# A nanobody against a tick SP-RING domain

A lone arginine, set on a strand between an isoleucine and a valine, stands out in this largely hydrophobic site on the SP-RING-type domain-containing protein of Amblyomma americanum.

Target sequence: MFLPTCASCGVQVSLDCPLAQRTINIPCRGVRCGHAQCFDVYSYLGCHEATLEPSWCCPVCREKVFVQDIRVDVFTLNILIRAGARFNAVELRADGSCEFPTSGDDRNVSGGKDSSAKAEAAP

Starting nanobody: QVQLVETGGGLVQPGGSLRLSCTASGFTGSIYFMTWYRQAPGKQRELVAVILTINDDTNYTDSVRGRFTISRDNTKNMVYLQMNSLKPEDTAVYYCNVLDDNSWGQGTQVTVSS

Modelled complex:
Amino acid sequence: MFLPTCASCGVQVSLDCPLAQRTINIPCRGVRCGHAQCFDVYSYLGCHEATLEPSWCCPVCREKVFVQDIRVDVFTLNILIRAGARFNAVELRADGSCEFPTSGDDRNVSGGKDSSAKAEAAP
Amino acid sequence: QVQLVETGGGLVQPGGSLRLSCTASGFTGSIYFMTWYRQAPGKQRELVAVILTINDDTNYTDSVRGRFTISRDNTKNMVYLQMNSLKPEDTAVYYCNVLDDNSWGQGTQVTVSS
């Protein structure tokens, strides 16, 4: 688990997988990853096993993450259980605590659909 | 449909040991991980342990680290939880899970009391 460097401020971490663009099921990182952001084990393995020349690069930091390098992040897994699919992000603080966004039921609030919809509405 | 059957629970004194087993069947894809959860009355379900089937990496919640060991049978879709040095706080219904959906078994009751 990686914590922010500022004790009085937090870093926002996505609960959506950067590969699958959906809620992480089993959060993982590679042994050499230096970031708090996780990706989903199923998505990572599925992506690279389906490719003839897989890169086996972390979708966040691009370090090599071979199968033997994958590690489950239990801290993030517990956060996902607490979120109950209601939140797509969490703020991590330097003391190891975490907070969900305070704007109520925030599922999919960061999707940016209005911007895409405006673009789609342009002839 | 996916079926999960947990066994091995029981009544045990503090400091005792139990070994839980879980059999998974009825799935149609690869199983990449196996997990144990527990839920005490009136509390939220919490993670206990996880094992990745692809490299046997294990991890545990802090309250059980060093006391519990997750393992699996390489030739079967079975997962085990060896629970040593049991405490009253470990009293809960224990569940296994092997998929990224919400399929759950009936669980197995573990009661630790003096």

Every structure here was computed, and every change in binding is a model's judgment of the interface rather than a measurement. Numbering runs sequentially along each chain, not by an antibody scheme.

At the start, the binder's CDR2 lay along the target's Ile70–Val72 strand, with binder Asp57 paired to that arginine, Arg71. CDR1 and CDR3 met target Tyr42, while framework residues covered the helix bearing target Val74, Leu77 and Ile81.

## Around the target's Ile24–Ile26 loop

Against the target, D100R made for a better predicted binder. In CDR3, Asp100 had rested against target Asn25 and Tyr42. Arginine left Tyr42 but hydrogen-bonded to the backbone of target Ile24 and Asn25, as suits a long hydrogen-bond donor. This apparently outweighed losing the binder's Tyr32 bond to target Glu49 and its Leu52 contact with target Ile70. The candidate became the current lead.

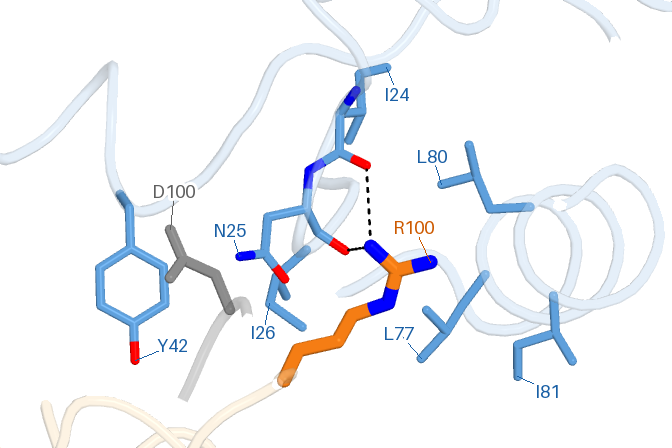
D100R near target Ile24, Asn25 and Tyr42, with the old side chain gray, the new one orange and target residues blue. Only one of the repeated predictions is pictured each time, with dashes for its possible hydrogen bonds; the text goes by what most predictions agree on, which may be fewer bonds.

With I31L + F33L in CDR1, predicted binding went up. Position 31 made no lasting contact either way. Leu33 kept phenylalanine's contact with target Ile26 and traded Tyr42 for Val72, while binder Leu52 regained target Ile70 and binder Arg100 reached target Leu77. The smaller side chain may have allowed closer seating, though neither substitution was isolated. Both were carried forward.

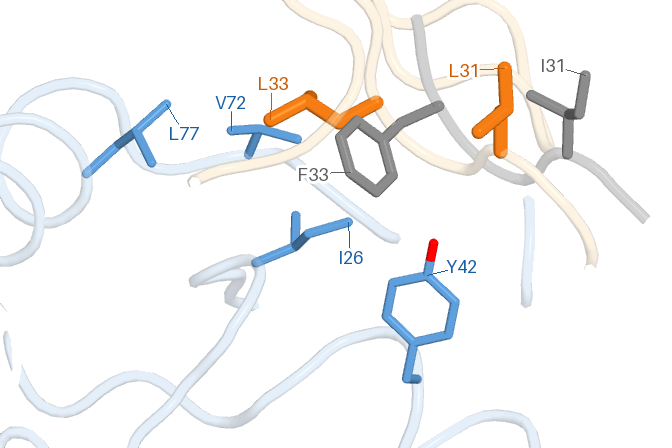
I31L + F33L, with target Ile26, Tyr42, Val72 and Leu77.

## CDR2 and the target strand

For N55G, the predicted verdict was strongly unfavorable. Binder Asn55 had hydrogen-bonded to the backbone of target Val67 and Ile70. Glycine has no side chain to do this and also loosens a loop, which may explain why no reliable pose emerged.

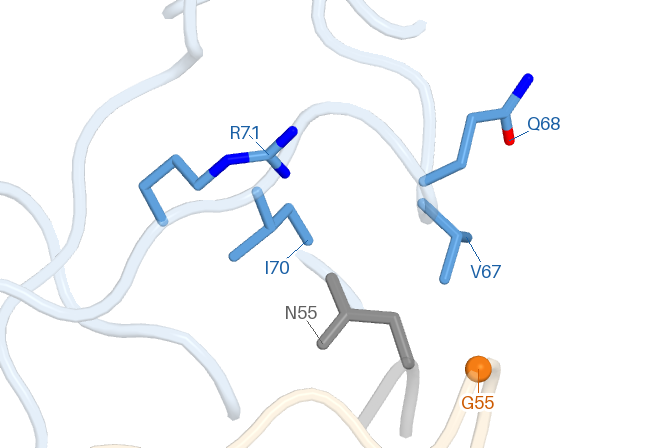
N55G beside target Val67, Gln68 and Ile70.

L52R was a large loss for modelled binding. Binder Leu52 had nestled among target Val41, Ile70 and Val72, and with arginine the complex could not be placed with confidence. A long, charged side chain probably fitted this hydrophobic patch poorly.

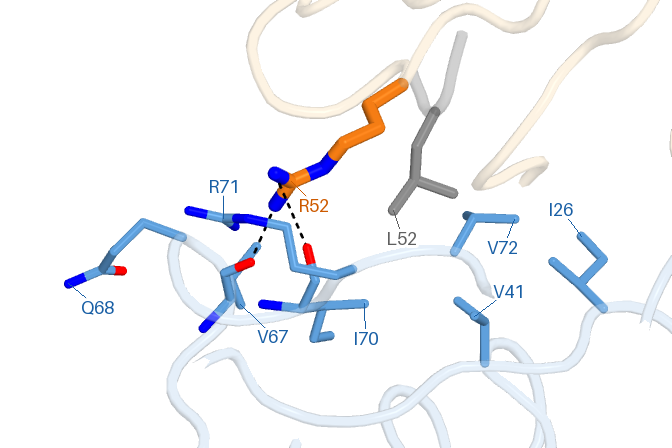
L52R among target Val41, Ile70 and Val72.

Compared with the current lead, L33Y + L52I was predicted to be far weaker. The binder's leucines had together covered target Ile26, Val41, Ile70 and Val72, but this candidate had no dependable pose. Either tyrosine's bulk or isoleucine's shape could have been responsible.

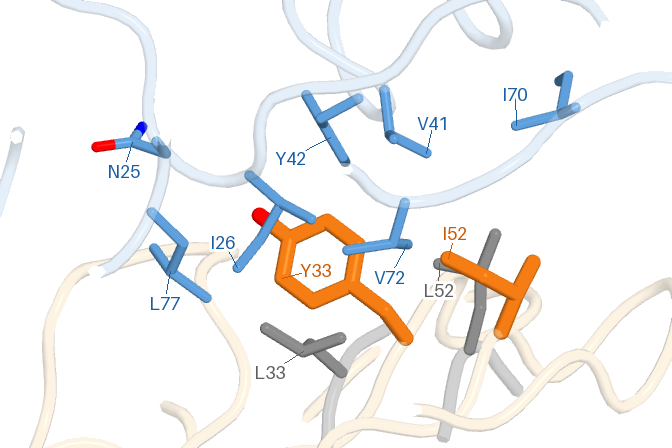
L33Y + L52I, with target Ile26, Val41, Ile70 and Val72.

L52I alone made for a much worse predicted binder, again without a credible pose. Isoleucine is as hydrophobic as leucine but branches nearer the backbone, so the patch around target Val41 and Val72 seemed to select for shape too. This substitution could account for the preceding result, leaving Tyr33 unjudged.

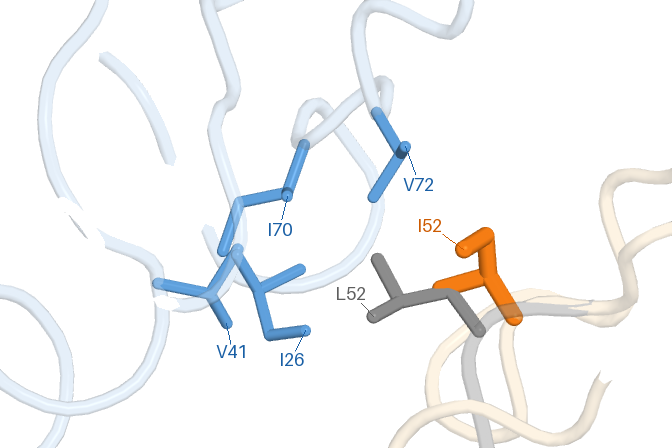
L52I facing target Ile26, Val41, Ile70 and Val72.

## Across the three CDRs

With L33F + R100T, expected binding dropped sharply, and the model settled on no trustworthy arrangement. Binder Leu33 had touched target Ile26 and Val72, and binder Arg100 had bonded to the target's loop backbone. Threonine was probably too short to do the same, although the restored phenylalanine may have contributed.

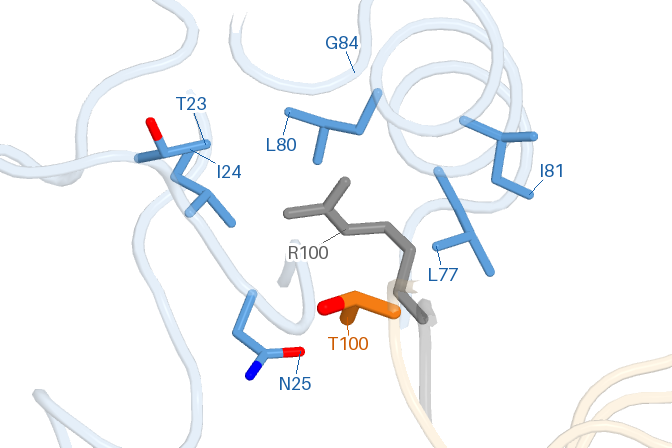
R100T laid onto the earlier design's pose, near target Ile24, Asn25 and Leu77.

The computed verdict on N55Y + R100L was heavily unfavorable, with the pose left uncertain. Both original side chains had hydrogen-bonded to target backbone, Asn55 at Val67 and Ile70, Arg100 at Ile24 and Asn25. Leucine's side chain cannot form such bonds, and tyrosine would hold its hydroxyl much farther out.

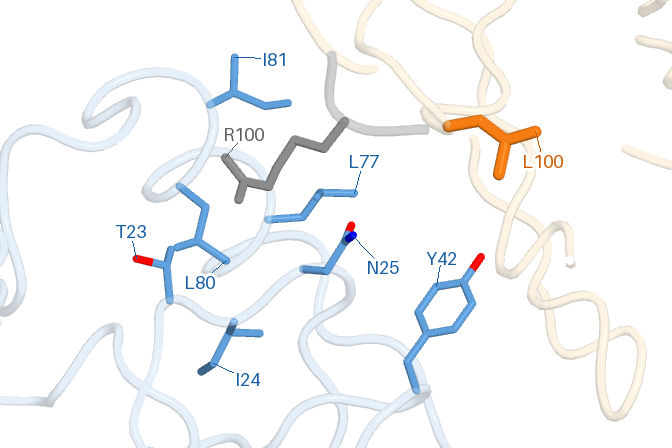
R100L laid onto the earlier design's pose, near target Ile24, Asn25 and Leu77.

L31F + I54K was a loss for predicted binding. Phe31 only grazed target Tyr42, where leucine had made no stable contact. In CDR2, Lys54 kept isoleucine's contact with target Val67 but exchanged Leu45 for a salt bridge to Glu49, and binder Asn55 added packing on Val67. The exposed charge pair may not have repaid the lost hydrophobic contact, but the substitutions' effects were not separated.

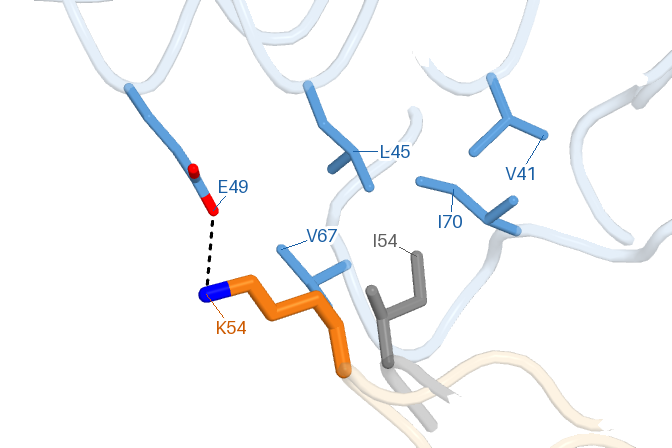
I54K with target Leu45, Glu49 and Val67.

Next to the current lead, L52D + N55Y was modelled as far weaker and gave no convincing pose. It put a charge where binder Leu52 had met target Val41, Ile70 and Val72, and removed the Asn55 amide that bonded to target backbone. Either change could plausibly have sufficed.

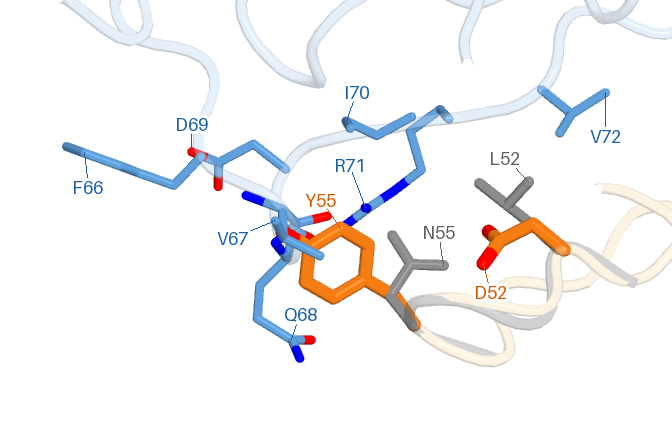
L52D + N55Y laid onto the earlier design's pose, along target Val67 and Ile70–Val72.

## The target helices and their surroundings

L99F + D101S in CDR3 made for a better predicted binder. Leu99 had only brushed target Tyr42, whereas Phe99 lay against target Leu77 and Ile81. Position 101 had no persistent contact before or after. Binder Leu31 now packed against target Val41, Tyr42 and Leu45, and its backbone hydrogen-bonded to Tyr42. Meanwhile, binder Tyr32 left target Tyr42 and Leu45, and binder Tyr37 left target Ile81. The ring's fit on the helix was a plausible cause, though removing Asp101's charge may also have mattered. This pair became part of the current lead.

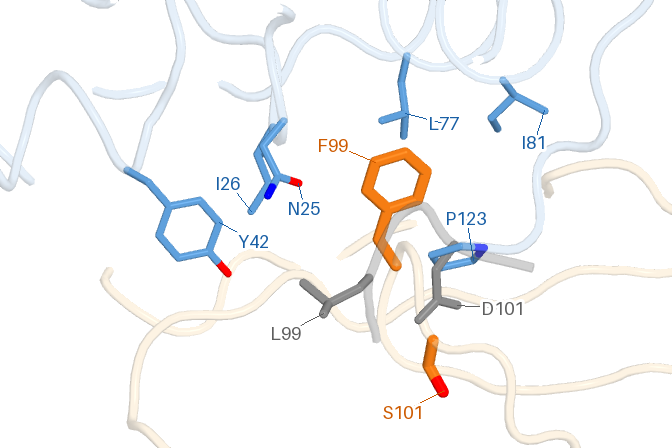
L99F + D101S, with target Tyr42, Leu77 and Ile81.

With L31I + D57E, predicted binding fell steeply and the pose shifted. Ile31 lost leucine's hold on target Val41, Tyr42 and Leu45. In CDR2, Glu57 kept the salt bridge to target Arg71 but lost aspartate's hydrogen bond to the backbone of target Val72. Binder Phe99 also slipped off target Ile81, and binder Arg100 released target Ile24. Preserving charge and hydrophobicity was apparently not enough when side-chain geometry changed.

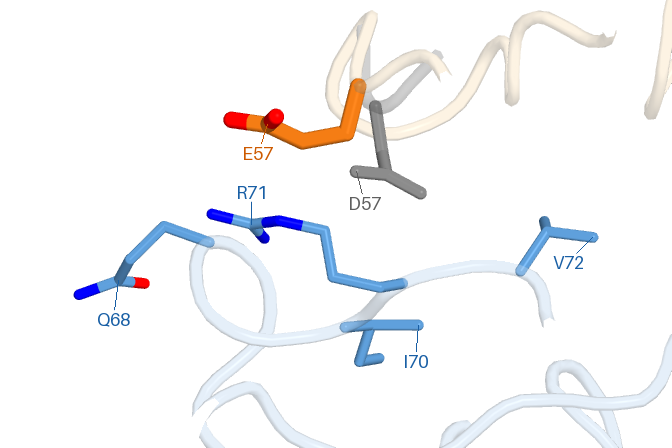
D57E beside target Ile70, Arg71 and Val72.

For L33F + N102V, the modelled verdict was strongly unfavorable. Binder Leu33 had contacted target Ile26, Val72 and Leu77. In a shifted pose, phenylalanine kept Ile26 but turned to Val41, Tyr42 and Leu45. Binder Leu31 lost its contacts with target Val41 and Tyr42, while binder Tyr32 moved onto target Leu45 and Glu49. Position 102 in CDR3 stayed unengaged, so the ring displacing Leu31 was the likelier explanation.

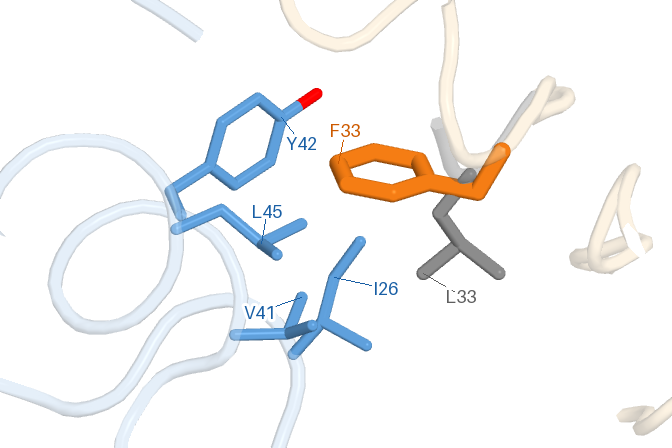
L33F with the old binder laid onto the new pose, near target Ile26, Val41, Tyr42 and Leu45.

## Polar contacts and the interface edge

R100Y + S101Q was a loss for computed binding. Tyr100 still leaned on target Asn25 but lacked arginine's hydrogen bonds to that residue and to the backbone of target Ile24. Neither residue at binder position 101 held a contact, so the missing bonds probably explained the decline.

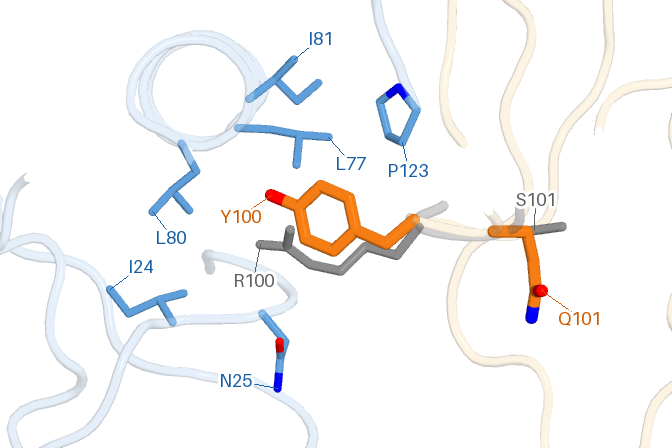
R100Y + S101Q, with target Ile24, Asn25 and Leu77.

Against the current lead, L52E + D57S was predicted to be much weaker, with no reliable placement. Binder Leu52 had been packing against target Ile26, Val41 and Val72, an unlikely home for glutamate. Serine also could not replace binder Asp57's salt bridge to target Arg71. Their separate costs remained unknown.

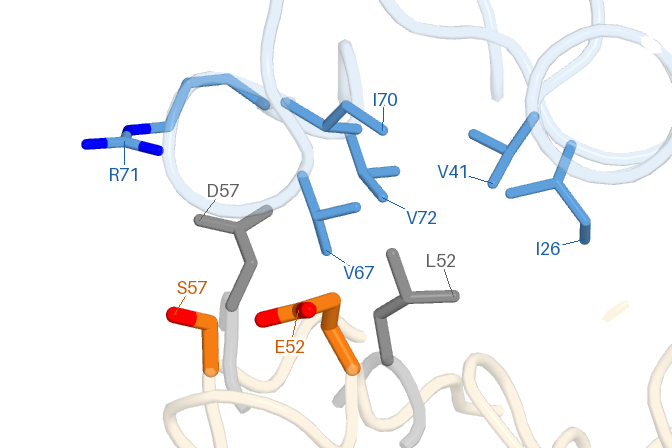
L52E + D57S, with target Ile26, Val41, Arg71 and Val72.

N102H left predicted binding about unchanged. Neither asparagine nor histidine at this CDR3 position engaged the target consistently, which fitted the neutral result. The current lead was kept.

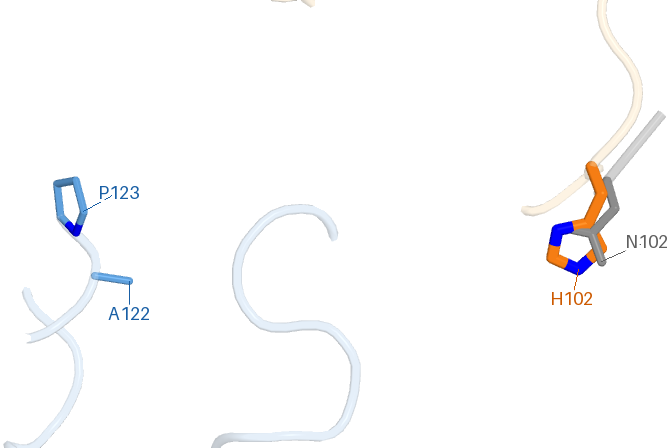
N102H, with target Ala122 and Pro123.

## What this target wants from a binder

The best design carried I31L + F33L + L99F + D100R + D101S. It was predicted to bind far better than the starting nanobody, with a confidently modelled interface.

Final sequence: QVQLVETGGGLVQPGGSLRLSCTASGFTGSLYLMTWYRQAPGKQRELVAVILTINDDTNYTDSVRGRFTISRDNTKNMVYLQMNSLKPEDTAVYYCNVFRSNSWGQGTQVTVSS

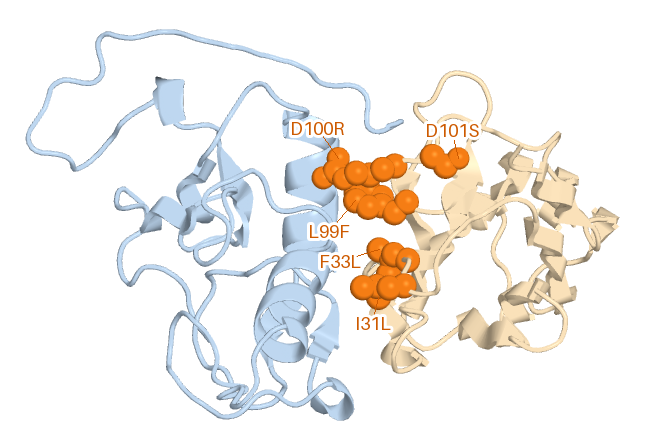
The final complex, with the target pale blue, the binder pale orange and side chains that differ from the start as orange spheres.

The predictions favor closely fitted hydrophobic side chains: binder Leu31, Leu33 and Leu52 across target Ile26, Val41, Tyr42, Leu45 and Val72, Ile54 on target Leu45 and Val67, and Phe99 on target Leu77 and Ile81. Binder Leu47, Val50 and Asn59 also contacted the target but were never varied.

Around this core, they favor polar side chains of the right length to reach target backbone: binder Asn55 at Val67 and Ile70, Asp57 at Val72 while pairing with Arg71, and Arg100 at Ile24 and Asn25.

They argue against charge or isoleucine at binder position 52 and against glycine at 55. Less firmly, because those substitutions came in pairs, they discourage aromatic rings at 33 and replacing Leu31, Ile54, Asp57 or Arg100.